# Side-chain swaps in an antibody Fv against a SUI1 family protein

The target was a translation initiation factor SUI1 family protein from Chloroflexota.

Target sequence: MSNNKTVWSSEEGDLRKKQSASHTKSLPPQQQTIYLHRETSGRNGTPVSLVKNLVLSAEDMKALAKKLKQQCGTGGTIKDGVIEIQGEHRQKIAEILMKLGYKVKIAGG

Starting Fv, numbered sequentially along each chain: VH: QVQLVQSGAEVKKPGASVKVSCKAFGYTFTNHDIHWVRQAPGQGLEWVGWIAPDKGVTNYAQKFQGRVTMTRDTSISTAYMELSRLRSDDTAVYYCAREAQFSLNLEIWGQGTMVTVSS VL: DIQMTQSPSSVSASVGDRVTIACRASESVSSQVNWYQQRPGKAPQLLIYAASNLQSGVPSRFSGSGSGTDFTLTINSLQPEDFATYYCQQSFYEPWTFGGGTKLEIK

Predicted starting complex, target first:
Amino acid sequence: MSNNKTVWSSEEGDLRKKQSASHTKSLPPQQQTIYLHRETSGRNGTPVSLVKNLVLSAEDMKALAKKLKQQCGTGGTIKDGVIEIQGEHRQKIAEILMKLGYKVKIAGG
Amino acid sequence: QVQLVQSGAEVKKPGASVKVSCKAFGYTFTNHDIHWVRQAPGQGLEWVGWIAPDKGVTNYAQKFQGRVTMTRDTSISTAYMELSRLRSDDTAVYYCAREAQFSLNLEIWGQGTMVTVSS
Amino acid sequence: DIQMTQSPSSVSASVGDRVTIACRASESVSSQVNWYQQRPGKAPQLLIYAASNLQSGVPSRFSGSGSGTDFTLTINSLQPEDFATYYCQQSFYEPWTFGGGTKLEIK
């Protein structure tokens, strides 16, 4: 069972995706409108707060996700440029983002 | 000067559709979301939804989901709202309004388009 | 959906009076409340945004205050051109929702 370390189907594709995201230049908060959604599908039926439409470098995205996780007191991840925060925290996330200068739209439901 | 100019009044029968246009002047059309708000005669204001003209992203009030479609043509700086399966209680003035760049409010309004639905 | 309860539904006042209009949200909307003036037969016009910010070109006799659930529009020294219907509106949660309006009649 030879493991091809140059497995193009998984690790290199993931690396290029990560490298591509890291080349995104952050826009200032005032030049972005952020969409907050709630979702339960595909997450064990529990609420997840989604932070969408961010235009941030990979480093700034990680810093923001860390701040949101810490202030919401919960876990979270970044997936395909979307910050996912465990639980229903859209109001609190919106207030944090607005204080940072972002324009935020909170979807109902 | 910045303004929004809407298409003229419409009279429709129940079951028909109407498409209202909203042409933007005096600013970069793709920099501001366009909202639609309606007002039945003698009634208050009711939010229908918005469109972000740069990417065509939309969000509709649940009440209108499945009956409303918002579109835009960026080459002529025009937003559209189409409402289908019209009923008499859709009779209203329909406004388009420009969202402010840095705050969540409706800073510039079109003149309104009266849509009358009667049998 | 957030209900915006506006009071009074109508008020009659004299030129020079101070008029206060209240708006209550059914749950916290932070400071994301706007106020609009609508003169008869005209489109609404923005007066106040984010609870207390005066829109450019709006006379300083208009002011707004509040946060959370309770918001107020105040008109100091009422003028004849202030005869209109006034609406509060929350922009914190979609769908955006308006109060029922306050009709101001000047006597």

All structures and outcomes described here were predicted by computation, and none was measured.

1. The first variant swapped W to S at heavy position 50 and S to N at heavy position 103, a predicted non-event for binding. In CDR-H2, heavy W50 had rested against target Y35 and K105, whereas serine made no lasting contact. In CDR-H3, either residue at heavy 103 only grazed target K103. The pose shifted, with light E94 settling against target K105 and heavy E99 losing its packing on target K103. This rearrangement may have offset the missing ring. The starting design remained the reference.

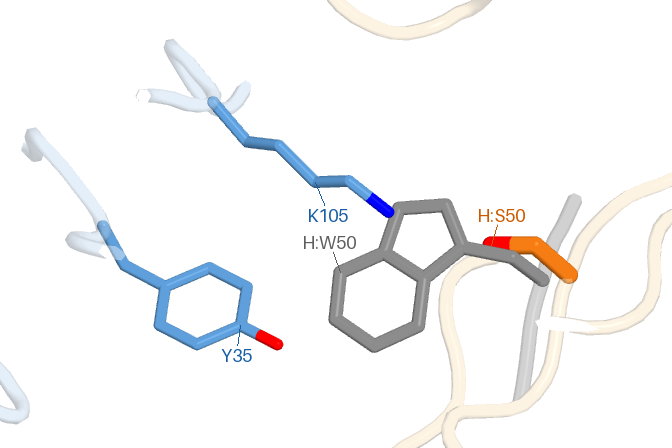
W to S at heavy 50, with the old side chain gray, the new one orange, and target Y35 and K105 blue. Each close-up shows one of several predicted models, with close polar atoms joined by dashes; the text goes by what most predictions agree on, which may be fewer bonds.

2. For E to Q at light position 94, computed binding was flat against the reference. Both versions of this CDR-L3 residue hydrogen-bonded to target I106 and G108, backbone to backbone. Such bonds need no particular side chain, which probably made the charge dispensable. Heavy V57 also came against target Y35, but the swap was not kept.

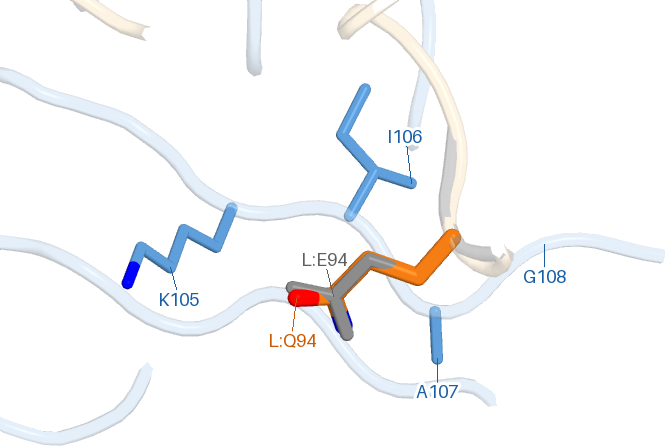
E to Q at light 94, with target K105, I106, A107 and G108.

3. Swapping L to E at heavy position 104 and F to Y at light position 92 gave a far worse prediction. Heavy L104, in CDR-H3, had lain against target K103 and K105, and light F92, in CDR-L3, against target Q91, A94, M98 and I106. The variant could not be placed reliably, so its contacts were unknown. Added polarity may have disturbed nonpolar packing, though neither swap could be blamed alone. Both were dropped.

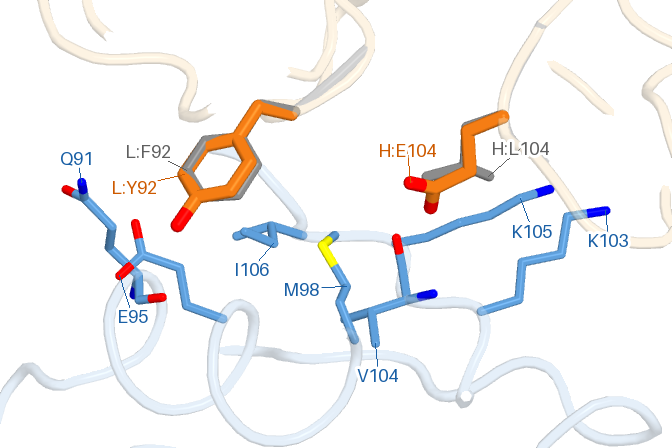
F to Y at light 92 and L to E at heavy 104, overlaid on the earlier pose, with target Q91, M98, K103, K105 and I106.

4. According to the model, F to L at light position 92 probably impaired recognition of the target severely. Phenylalanine had spanned target Q91, A94 and M98 on the helix and I106 on a strand, while leucine yielded no dependable pose. Since leucine is also hydrophobic, the size or flat shape of the ring appeared to matter. Light F92 stayed.

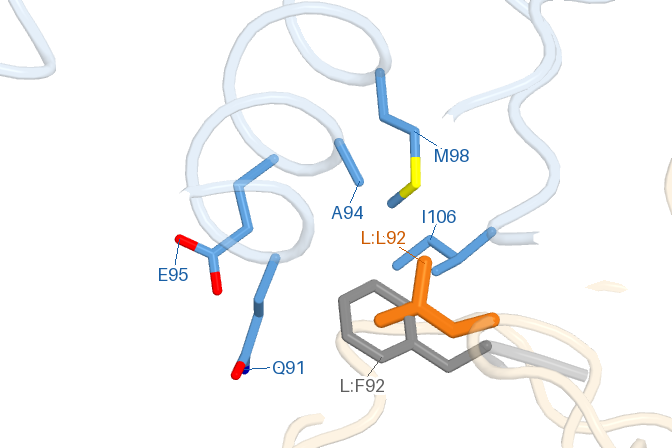
F to L at light 92, with target Q91, A94, E95, M98 and I106.

5. The variant with L to K at heavy position 104 was predicted to bind far more weakly than the reference. Leucine had packed against target K103 and K105, presumably along their hydrocarbon stems. No trustworthy pose emerged with lysine, whose positive charge may have been both repelled and costly to bury there. The swap was discarded.

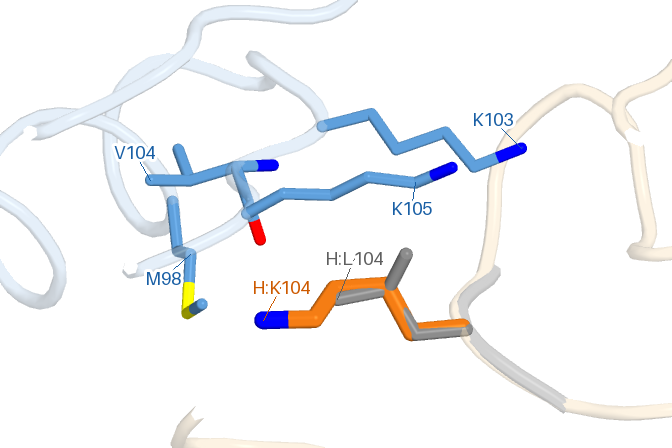
L to K at heavy 104, overlaid on the earlier pose, with target M98, K103, V104 and K105.

6. With Q to K at heavy position 101, the Fv was expected to bind more tightly than the reference. This CDR-H3 residue hydrogen-bonded through its backbone to target K103 both before and after, so the contacts did not explain the gain. The variant became the reference, carrying heavy K101 forward.

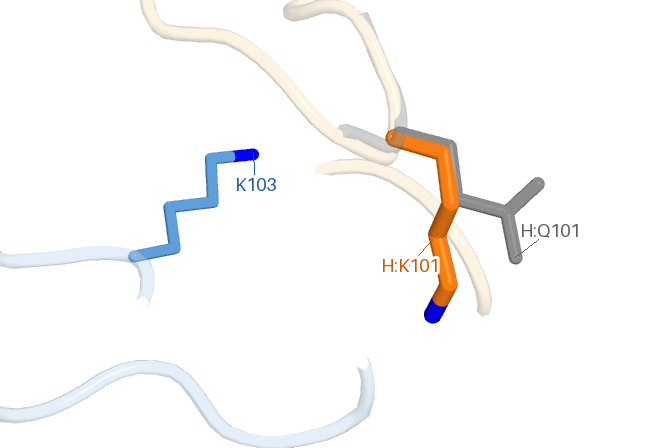
Q to K at heavy 101, with target K103 and the old binder overlaid on the new pose.

7. The swap of S to Y at heavy position 103 was a large predicted loss for binding. Like serine, tyrosine merely brushed target K103. Elsewhere, heavy R72 gained a salt bridge to target E12, and light F92 lost its packing against target M98. The harm may therefore have been indirect, since the local contacts offered no explanation. Serine was retained.

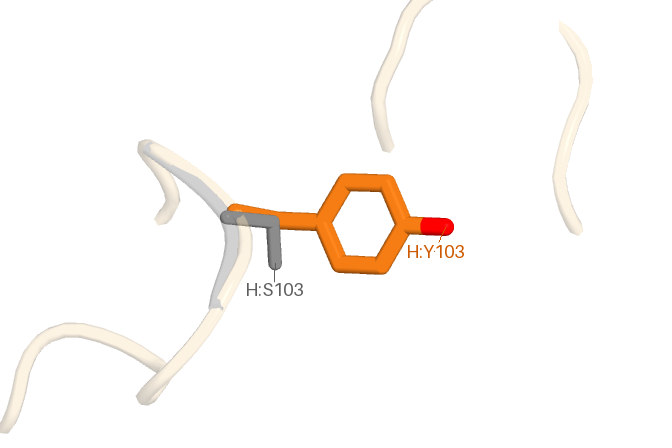
S to Y at heavy 103, with no target residue close enough to draw.

8. For V to L at heavy position 57 together with N to F at heavy position 59, the computed outcome was flat. These CDR-H2 residues faced the target's N-terminal strand in the reference. Valine had touched target W8 and S10, whereas leucine touched target Y35. Phenylalanine preserved asparagine's packing on target T6 but lost its hydrogen bonds to T6 and the V7 backbone. Heavy W47 and Q62 also lost contacts with target T6 and K5, respectively, while light E94 gained packing on target K105. New packing may have balanced the losses. Neither swap was kept.

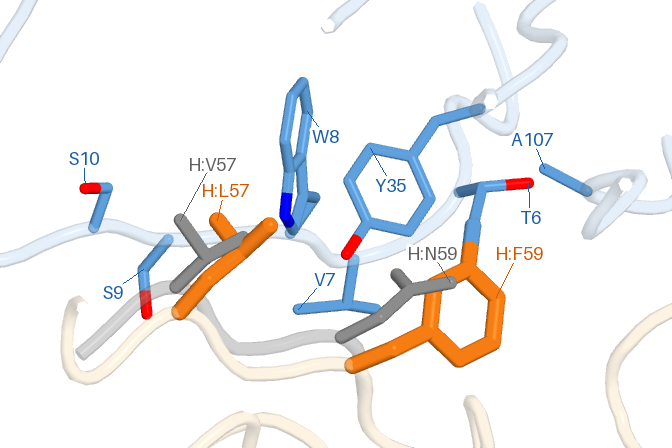
V to L at heavy 57 and N to F at heavy 59, with target T6 through S10, Y35 and A107.

9. F to L at light position 92, now alongside heavy K101, was modelled as far worse than the reference. Phenylalanine had covered target Q91, E95, M98 and I106. Leucine held only I106, through packing and a backbone hydrogen bond, which suggested that it could not reach the helix. Heavy W47, K55 and T58 also lost contacts with target T6, E12 and S9, respectively. The reference stood.

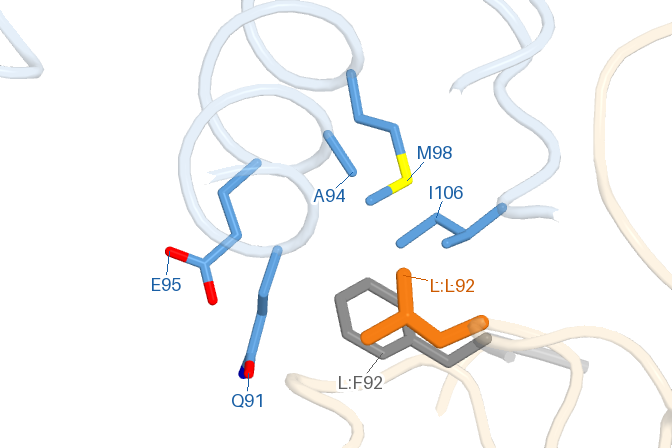
F to L at light 92, beside target Q91, A94, E95, M98 and I106.

10. In the model, D to R at heavy position 54 probably left recognition intact. Both side chains at this CDR-H2 site made only glancing contact with target E12, apparently too little for the charge reversal to matter. The swap was not adopted.

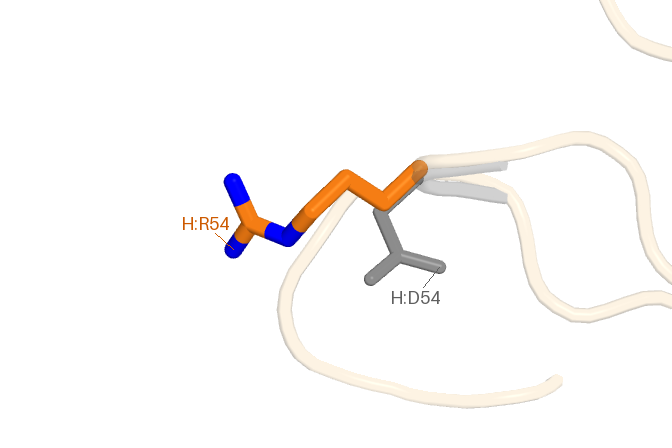
D to R at heavy 54, with no target residue near enough to show.

11. The variant combining F to Q at heavy position 102 with F to W at light position 92 was predicted to bind more strongly than the reference. In CDR-H3, glutamine replaced packing on target Q30 with a hydrogen bond to its backbone. Tryptophan kept phenylalanine's contacts with target Q91, E95, M98 and I106, reached A94 and hydrogen-bonded to Q91. Neighbouring light Y93 gained contacts with target R90, G108 and G109, while heavy Q62 lost its packing on target K5. The broad indole, with its donor nitrogen, plausibly suited this partly polar patch, but the credit could not be divided. Both swaps entered the reference.

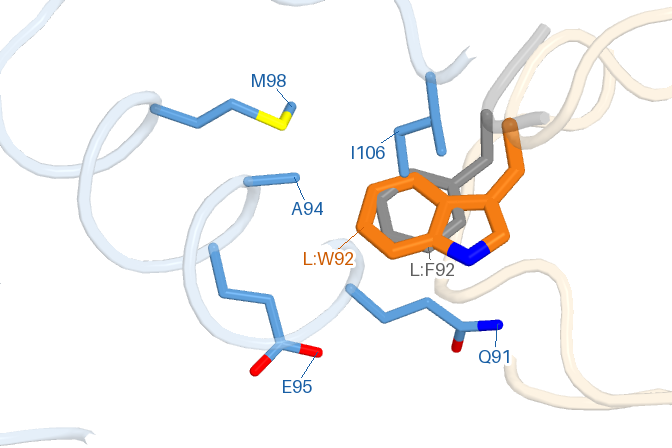
F to W at light 92, with target Q91, A94, E95, M98 and I106.

12. With N to S at heavy position 59 and W to Y at light position 92, the Fv was expected to bind more weakly. Heavy N59 had packed against target T6 and W8 and hydrogen-bonded to T6 and the V7 backbone, none of which serine sustained. Of tryptophan's wide footprint, tyrosine kept only packing on target Q91. Light Y93 also lost its packing on target R90 and its bond to G109, although the heavy S103 backbone gained a bond to target K103. Either smaller side chain could have caused the decline, and both were dropped.

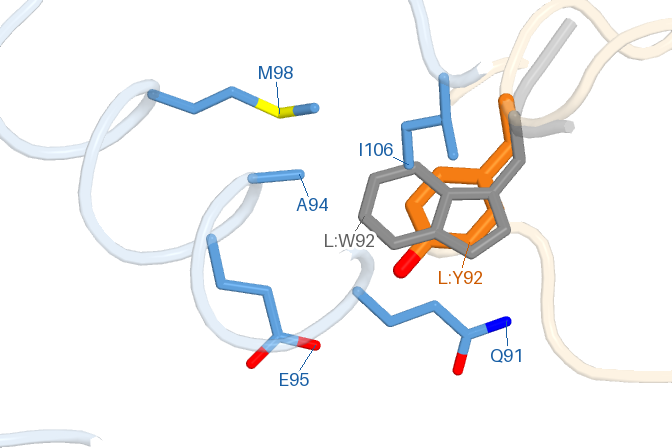
W to Y at light 92, with target Q91, A94, E95, M98 and I106.

13. Y to I at light position 93 was a predicted gain for binding. This CDR-L3 tyrosine had touched target R90, I106 and G108, with hydrogen bonds to R90 and the G109 backbone. Isoleucine simply nestled against target Q91 and I106. A compact nonpolar fit may have been worth more than hydrogen bonds for which water could compete. The variant became the reference.

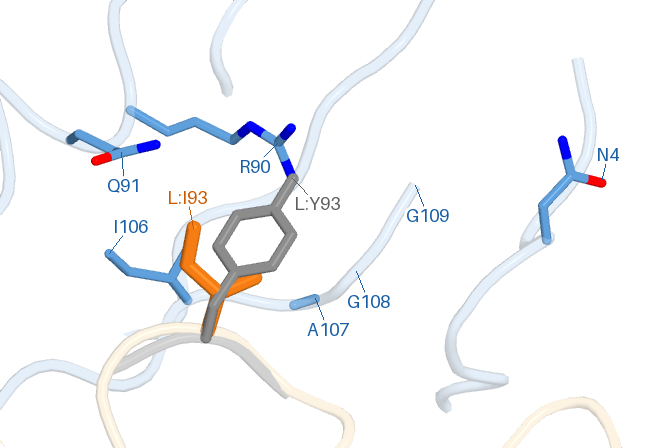
Y to I at light 93, with target R90, Q91 and I106 through G109.

14. For S to D at heavy position 103, computed binding was level with the reference. Serine had scarcely met target K103, and aspartate hydrogen-bonded to it through its own backbone. The new carboxylate formed no salt bridge, perhaps explaining the lack of benefit. Serine stayed.

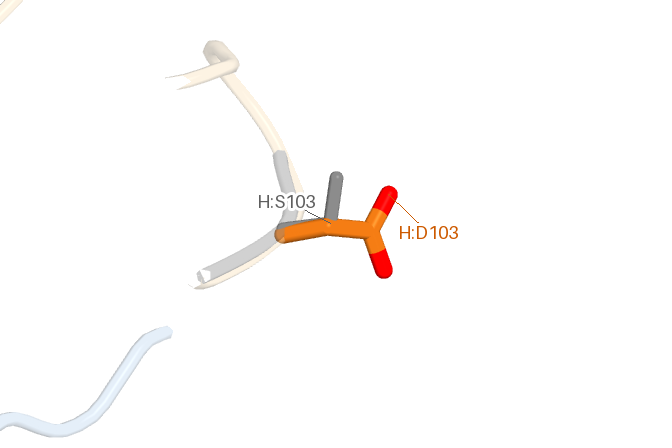
S to D at heavy 103, with no target residue within drawing distance.

15. A to G at heavy position 100 with S to F at heavy position 103 was modelled as roughly equivalent to the reference. Glycine preserved alanine's backbone hydrogen bond from CDR-H3 to target K103, which phenylalanine, like serine, only skimmed. Bulk alone thus seemed an insufficient explanation for variant 7, although the glycine or the intervening swaps might have helped accommodate a ring. Neither swap was carried forward.

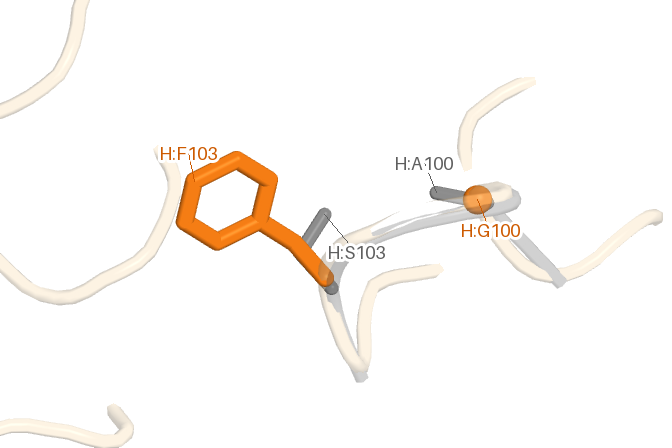
A to G at heavy 100 and S to F at heavy 103, with no target residue close enough to draw.

16. By the model's account, P to L at light position 95 probably impaired recognition greatly. Proline had sat against target K5 and T6, whereas leucine found no stable contact. Because proline restricts the backbone, it may also have held CDR-L3 in shape. The swap was rejected.

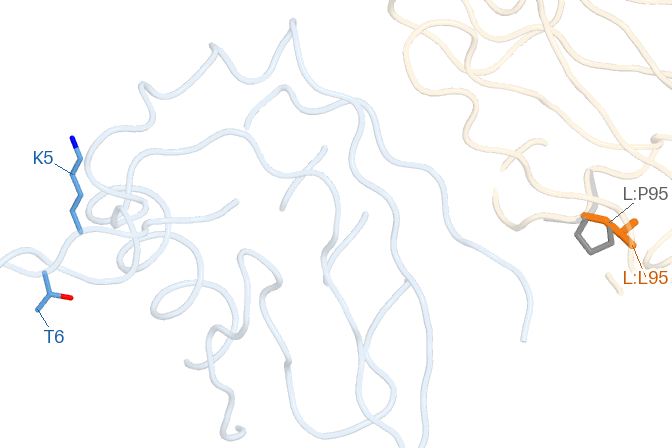
P to L at light 95, with target K5 and T6.

The best design was variant 13, carrying heavy K101 and Q102 and light W92 and I93. It was predicted to bind far better than the starting Fv, with a confidently modelled interface.

Final sequence: VH: QVQLVQSGAEVKKPGASVKVSCKAFGYTFTNHDIHWVRQAPGQGLEWVGWIAPDKGVTNYAQKFQGRVTMTRDTSISTAYMELSRLRSDDTAVYYCAREAKQSLNLEIWGQGTMVTVSS VL: DIQMTQSPSSVSASVGDRVTIACRASESVSSQVNWYQQRPGKAPQLLIYAASNLQSGVPSRFSGSGSGTDFTLTINSLQPEDFATYYCQQSWIEPWTFGGGTKLEIK

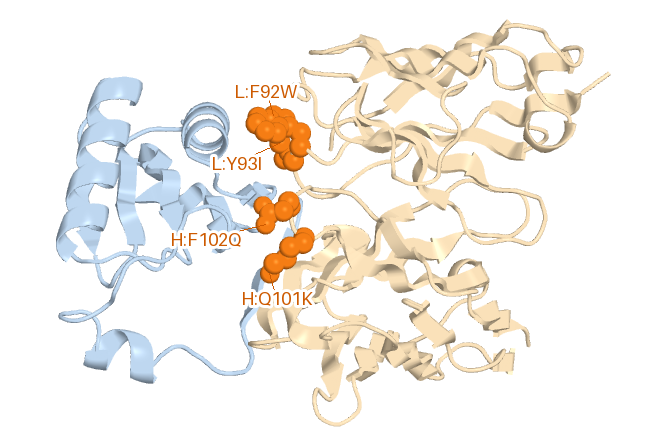
The whole final complex, with the target pale blue, the binder pale orange and the side chains that differ from the start as orange spheres.

Against this target, the predictions favored a large aromatic at light 92 spanning the target's helix and I106, with tryptophan in the best design. Beside it they favored isoleucine at light 93, backbone pairing at light 94 and proline at light 95. Target K103 and K105 were met by acidic heavy D33 and E99 and nonpolar heavy L104. Lysine was preferred at heavy 101 for reasons the contacts left open, and glutamine at heavy 102 was supported only together with light W92. CDR-H2 and nearby framework residues lined the target's N-terminal segment, where several swaps were tolerated without benefit. The predictions argued against leucine at light 92 or 95, lysine at heavy 104 and tyrosine at heavy 103. From paired swaps only, they also cautioned against tyrosine at light 92, glutamate at heavy 104 and serine at heavy 59.